# An antibody Fv against the SWIRM domain of laf2

A tyrosine in one of the target's loops sits where both chains of the starting antibody can reach it. The target is the SWIRM domain of laf2 from Schizosaccharomyces pombe, and the binder is an Fv, a pair of heavy-chain and light-chain variable domains. None of these binders has been made or assayed; all structures and binding effects are predictions.

Target sequence: LKAEWKGPPLDLSDDPYRDLLHPAELHLASTLRLPCLIYLDNKKRIFAEWHHRRQQGLTFRKTDAQRASRVDVNKASRLWKAFHEVGFFDD

Starting design: VH: EVQLVQSGAEVKKPGASVKVSCKASGYTFTSHFMHWVRQAPGQGLEWIGGISPNNGITVYRRKFQGRVTMTADTSTSTVYMELSSLRSEDTAVYYCARGKTLFTADVWGQGTLVTVSS VL: DVQVTQSPSSLSASVGDRVTITCRSSQSPFYYNGLTYLSWYLHKPGKAPQLLIYEVSNRASGVPDRFSGSGSGTDFTLTISSLQPEDFATYYCMQVDNSGWTFGQGTKVEIK

Residues are numbered sequentially along each chain, not by an antibody convention. In the starting model, that tyrosine, Tyr17, rests against heavy-chain Val59 and hydrogen-bonds to the backbone of the light-chain loop CDR-L3. CDR-H1 and CDR-H2 cover target Leu20, CDR-H3 lies on the helix bearing Leu37, Leu40 and Asp41, and CDR-L1 spans Pro35, Ile38 and Arg70. Each round starts from the best design so far and is compared with it.

## CDR-H3 along the target helix

Round 1 makes heavy-chain Lys100Glu, and predicted affinity rises. The lysine only grazes target Lys44, whereas the glutamate hydrogen-bonds to it through its backbone. Since that bond needs no particular side chain, the benefit may come from removing a positive charge beside another. The mutation is carried forward.

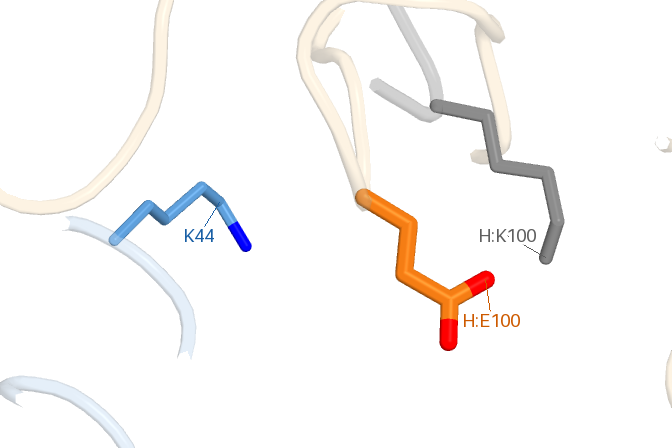
Heavy-chain Lys100Glu beside target Lys44, with the old side chain in gray, the new one in orange and the target in blue. These views use one predicted model apiece and draw its polar contacts as dashes; a bond that most other predictions lack is treated as absent in the text.

In round 2, heavy-chain Leu102Met scores level with the best design so far. Leucine rests on target Leu37, and the longer, more flexible methionine also reaches Leu40. Either hydrophobic side chain seems to suit this greasy patch, and leucine stays.

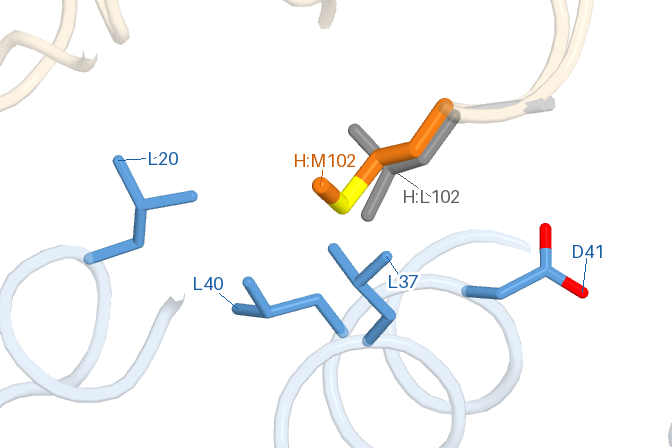
Heavy-chain Leu102Met among target Leu20, Leu37, Leu40 and Asp41.

## The light chain at target Pro16 and Ile38

Light-chain Asn98Val, in CDR-L3, gives a poorer predicted binder in round 3. Asparagine sits against target Pro16, which valine hardly reaches, and the backbone of light-chain Gly100 loses its hydrogen bond to target Tyr17. In this design, a side chain that branches close to the backbone may unsettle the loop. Asparagine is retained.

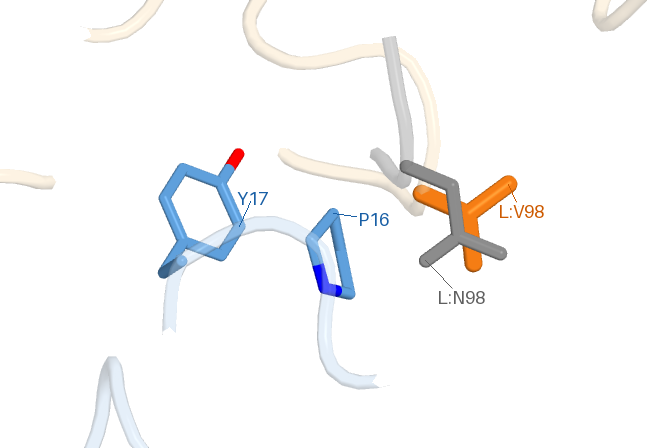
Light-chain Asn98Val next to target Pro16 and Tyr17.

Round 4 tries light-chain Tyr37Phe in CDR-L1, which is predicted to be slightly harmful. Both rings lie against target Ile38, but light-chain Asn33 loses its hydrogen bond to the backbone of target Arg70, and heavy-chain Phe33 leaves target Leu20. The tyrosine hydroxyl may help seat the loops, and it stays.

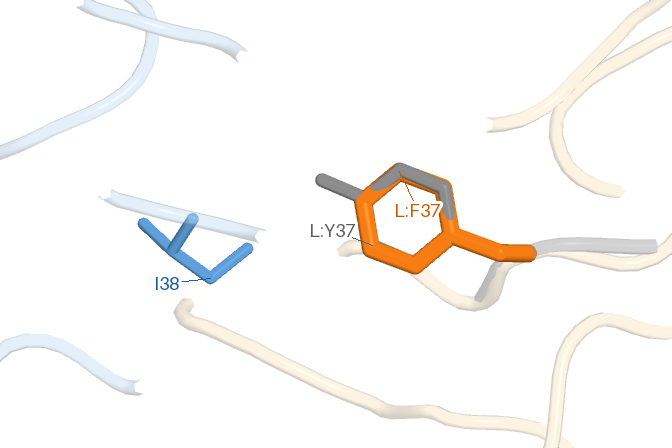
Light-chain Tyr37Phe beside target Ile38.

With light-chain Asn98Ile, round 5 scores far below the best design so far. The variant cannot be placed reliably on the target, so there are no trustworthy contacts to compare with asparagine's contact with Pro16 or to explain the drop. The mutation is discarded.

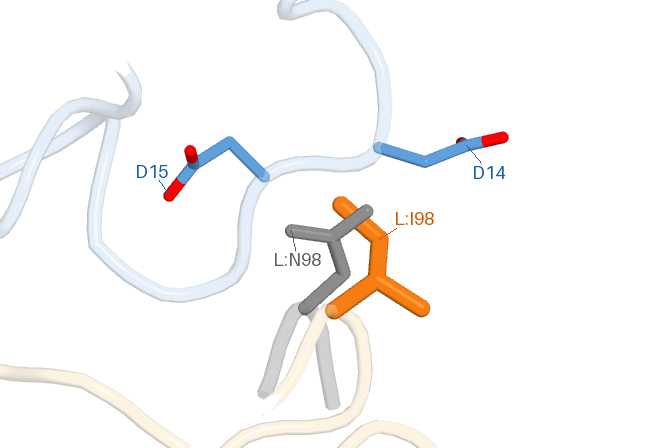
Light-chain Asn98Ile near target Asp14 and Asp15, with the old binder laid onto the new pose.

## The heavy chain around target Leu20

Round 6 introduces heavy-chain Ile57Gly in CDR-H2 and yields a better predicted binder. Isoleucine presses on target Leu20, while glycine only skims Asp19 and Leu20. Other residues engage: heavy-chain Asn55 hydrogen-bonds to the Leu20 backbone, heavy-chain Phe33 meets target Leu40, and light-chain Glu55 forms a salt bridge with target Arg45. Less bulk or a freer backbone plausibly lets the loop settle. Glycine is kept.

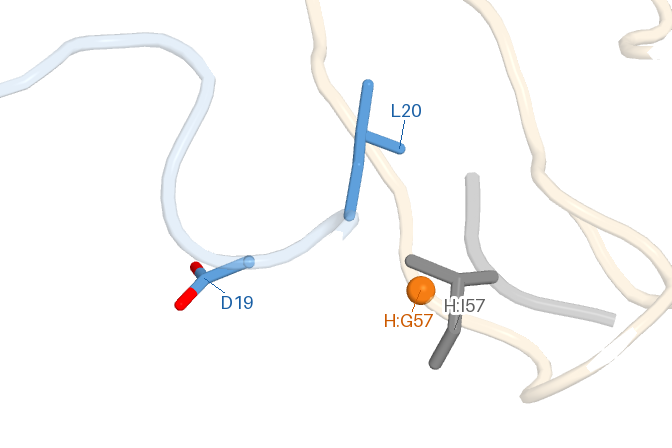
Heavy-chain Ile57Gly over target Asp19 and Leu20.

Heavy-chain Phe33Leu + light-chain Asp97Ser, in round 7, scores above the best design so far. In CDR-H1, leucine gives up the ring's contact with target Leu40 and just brushes Leu20. In CDR-L3, serine sheds a negative charge but keeps the backbone hydrogen bond to target Tyr17. Heavy-chain Ser52 now lies against Leu20, heavy-chain Asn55 bonds to the backbone of target Leu21, and light-chain Tyr37 bonds to target Asp41. Both mutations go forward, and neither can be credited alone.

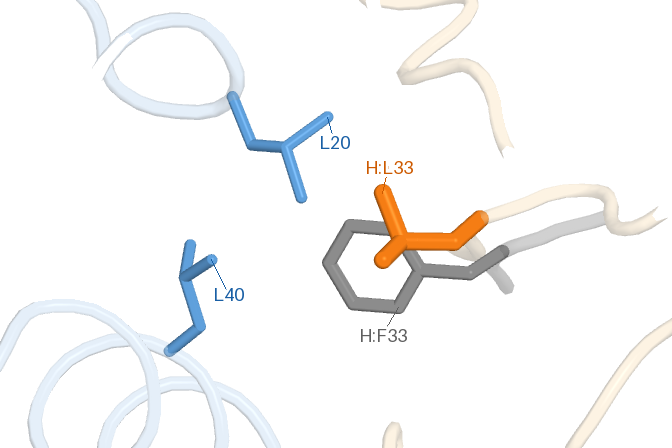
Heavy-chain Phe33Leu with target Leu20 and Leu40.

Round 8, heavy-chain Asn55Thr, leaves predicted affinity about where it is. Threonine keeps asparagine's contact with target His22 but lacks the hydrogen bond to the Leu21 backbone, suggesting that this bond is dispensable. The mutation is not adopted.

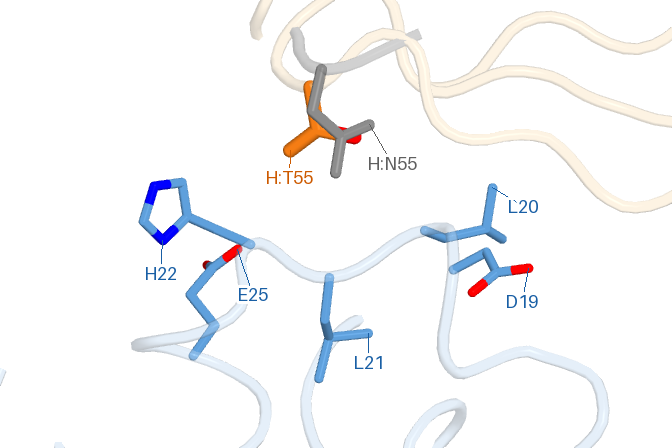
Heavy-chain Asn55Thr near target Leu20, Leu21 and His22.

Round 9 combines heavy-chain Asn55Ile + light-chain Leu35Tyr, a pair predicted to be harmless but no help. Isoleucine trades the hydrogen bond for nonpolar contact across target Leu20, Leu21 and His22. In CDR-L1, tyrosine leans on target Arg70 as leucine does. Light-chain Glu55 gains a salt bridge to Arg70, while light-chain Tyr37 parts from target Ile38 and Asp41. Gains and losses may cancel, and neither mutation is kept.

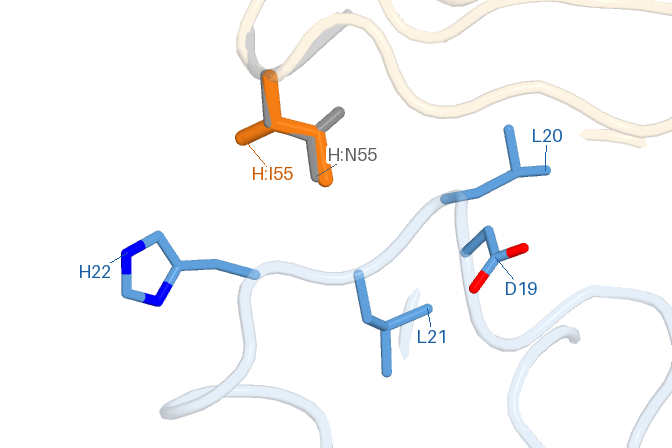
Heavy-chain Asn55Ile alongside target Asp19, Leu20, Leu21 and His22.

## CDR-H3 and CDR-L1, from the helix to target Arg70

Heavy-chain Glu100Trp scores about even with the best design so far in round 10. Glutamate is only marginally in touch with target Lys44 here, whereas the broad indole spreads over Lys44, Arg45 and Ala48. Meanwhile, heavy-chain His32 loses its hydrogen bond to Lys44, and CDR-H2 loosens around target Leu20. The tie fits the idea that losing lysine matters more than gaining an acid. Glutamate remains.

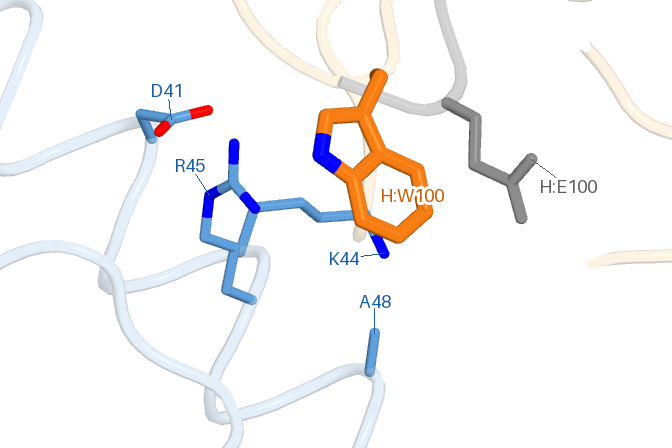
Heavy-chain Glu100Trp with target Asp41, Lys44, Arg45 and Ala48.

In round 11, light-chain Tyr32Asp makes little difference to predicted affinity. The ring covers target Pro35, Ile38 and Val71, while aspartate finds no lasting partner. New contacts, including light-chain Tyr31 on target Leu37 and heavy-chain Asn54 on target His22, may compensate. The design keeps its tyrosine.

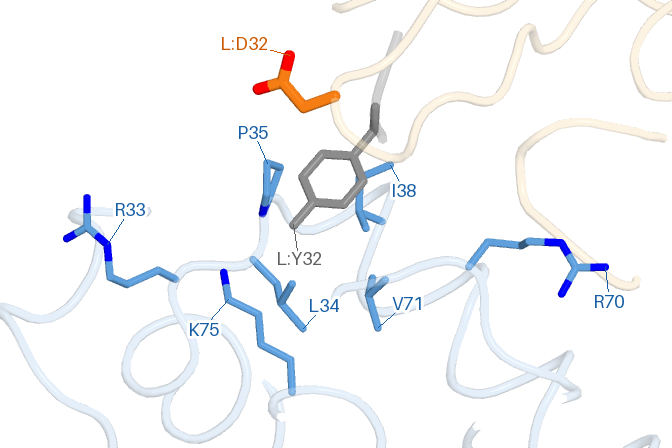
Light-chain Tyr32Asp near target Pro35, Ile38, Arg70 and Val71.

Round 12 brings light-chain Leu35Glu, and the result is neither a better nor a poorer predicted binder. Leucine lies along target Arg70; glutamate, despite its complementary charge, scarcely meets it. Placing an acid near an arginine evidently does not guarantee a salt bridge. The mutation is set aside.

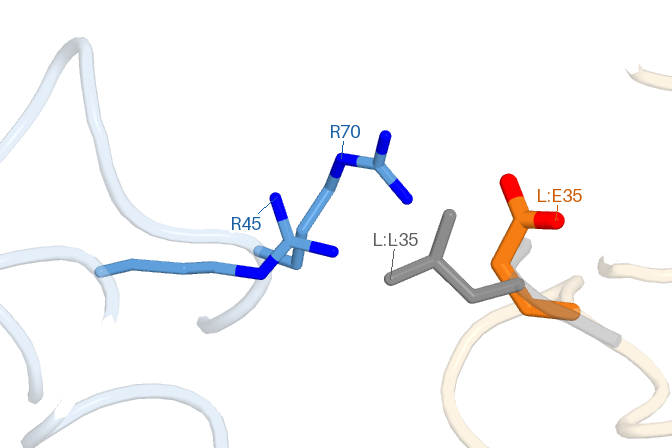
Light-chain Leu35Glu with target Arg45 and Arg70.

With heavy-chain Leu102Pro in round 13, predicted affinity rises slightly. Leucine at this stage contacts target Leu40, while the compact proline ring fits against Leu37, Leu40 and Asp41. Heavy-chain Glu100 gains a salt bridge with target Lys44, though light-chain Tyr37 loses its bond to Asp41. Methionine also widens the contact, without benefit, so proline may help by stiffening CDR-H3. It is carried forward.

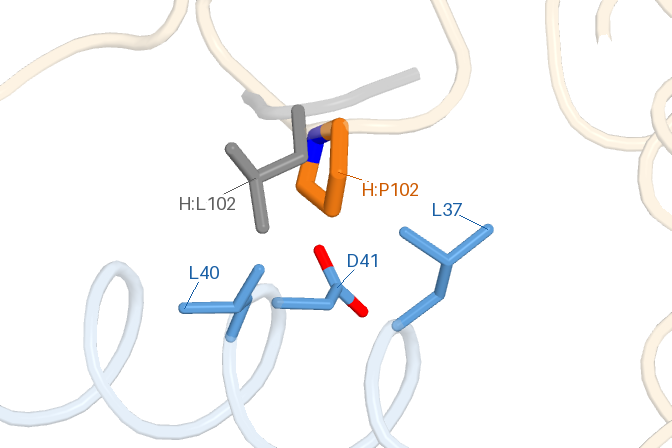
Heavy-chain Leu102Pro against target Leu37, Leu40 and Asp41.

## The light chain at target Pro16 and Arg70

Round 14 applies light-chain Asn98Ile to the current design, where it is predicted to be harmless, with no gain. Isoleucine now rests on target Pro16 just as asparagine does. The contrast with round 5 suggests that the intervening mutations make the interface more tolerant, though the contacts do not show how. Asparagine stays.

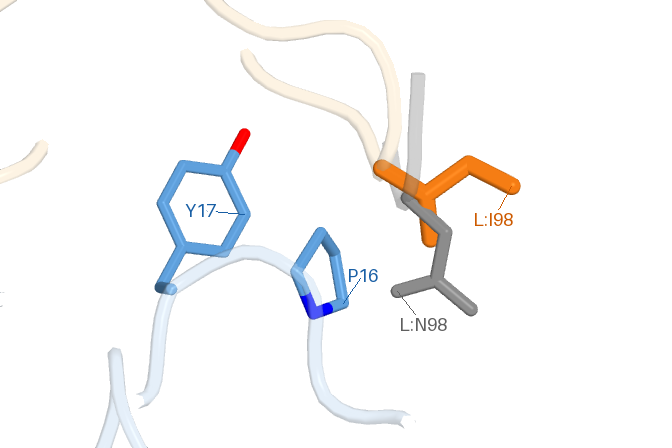
Light-chain Asn98Ile beside target Pro16 and Tyr17.

Light-chain Leu35Ile, in round 15, scores slightly above the best design so far. Both isomers lie against target Arg70, whose long aliphatic stem can suit a nonpolar neighbor. The contacts are unchanged and do not explain the small gain. Isoleucine is adopted.

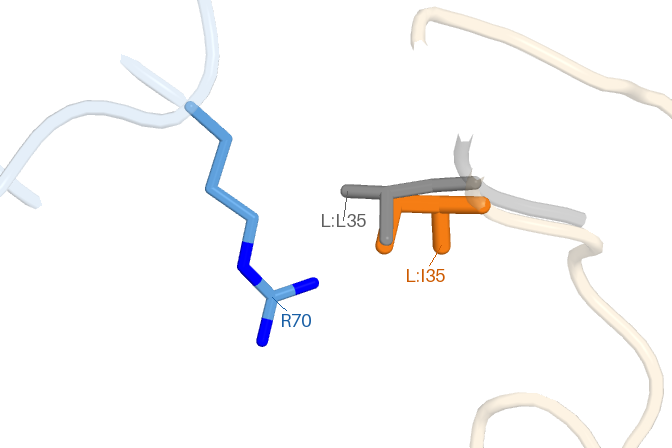
Light-chain Leu35Ile next to target Arg70.

Round 16 makes light-chain Asn98Asp, and predicted affinity holds steady. Aspartate has nearly the shape of asparagine and keeps the contact with target Pro16. CDR-L1 loses some contact with target Pro35 and Ile38, and heavy-chain His32 loses its bond to target Lys44, at no apparent cost. The mutation is not kept.

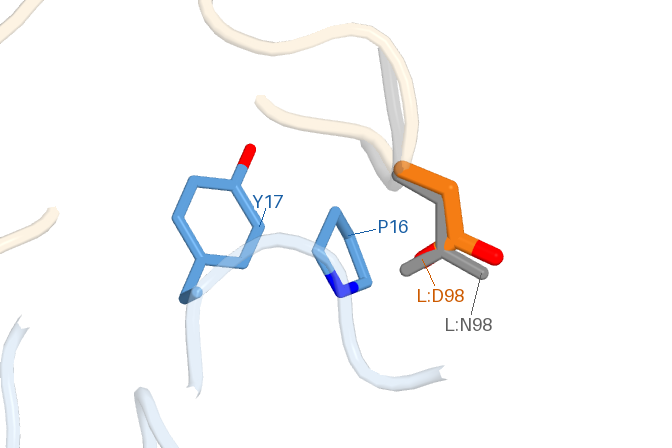
Light-chain Asn98Asp with target Pro16 and Tyr17.

In round 17, light-chain Asn98Phe gives a comparable predicted binder. The ring takes asparagine's place on target Pro16, and its larger nonpolar surface seems to add little. Elsewhere, heavy-chain Glu100 gains a backbone hydrogen bond to target Lys44, while light-chain Glu55 loses its salt bridge with target Arg45. Asparagine remains.

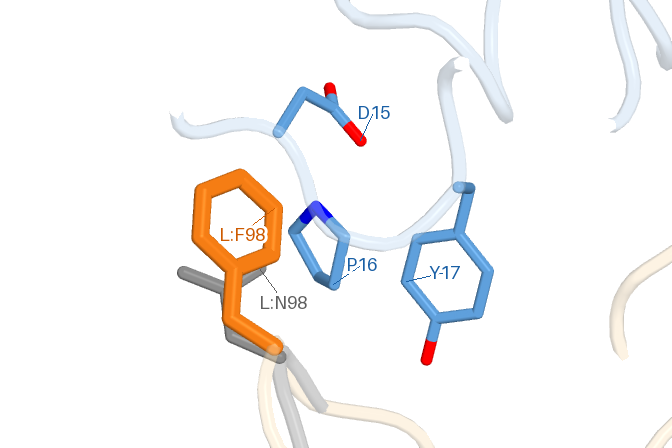
Light-chain Asn98Phe near target Asp15, Pro16 and Tyr17.

## The whole interface

The best design overall comes from round 15. It carries heavy-chain Phe33Leu + Ile57Gly + Lys100Glu + Leu102Pro and light-chain Leu35Ile + Asp97Ser. It scores far above the start, and its interface is predicted with confidence.

Final design: VH: EVQLVQSGAEVKKPGASVKVSCKASGYTFTSHLMHWVRQAPGQGLEWIGGISPNNGGTVYRRKFQGRVTMTADTSTSTVYMELSSLRSEDTAVYYCARGETPFTADVWGQGTLVTVSS VL: DVQVTQSPSSLSASVGDRVTITCRSSQSPFYYNGITYLSWYLHKPGKAPQLLIYEVSNRASGVPDRFSGSGSGTDFTLTISSLQPEDFATYYCMQVSNSGWTFGQGTKVEIK

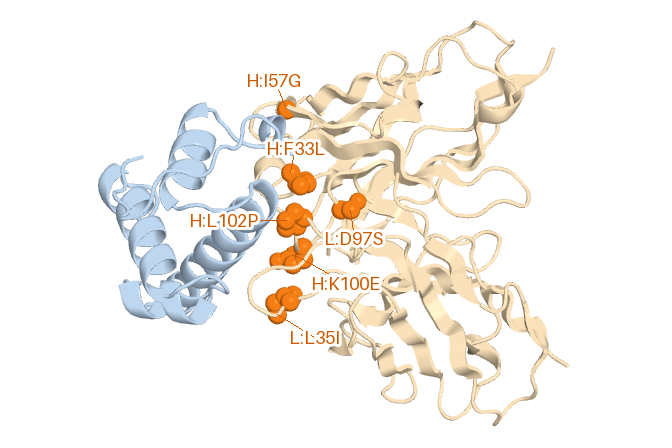
The final complex, with the target in pale blue, the binder in pale orange and the side chains that differ from the start as orange spheres.

The predictions favor nonpolar cover for the target helix, with acids at its basic edge. Heavy-chain Pro102 and Phe103 cover target Leu37, Leu40 and Asp41, while light-chain Phe30, Tyr32 and Tyr37 gather around target Ile38, though Tyr32 appears replaceable. Heavy-chain His32 and Glu100 meet target Lys44, and light-chain Glu55 pairs with target Arg45 and Arg70. Against Arg70, isoleucine has a slight edge at light-chain position 35.

Around target Leu20, the models prefer less bulk: glycine at heavy-chain position 57 and leucine at 33, the latter tried only together with light-chain Ser97. Target Tyr17 is held by heavy-chain Val59 and the CDR-L3 backbone, so loop shape probably counts there.

The predictions argue against lysine at heavy-chain position 100 and, mildly, against removing the hydroxyl of light-chain Tyr37. At light-chain position 98, asparagine is the safest predicted choice: valine and isoleucine are harmful in an early design, and no replacement improves the later ones.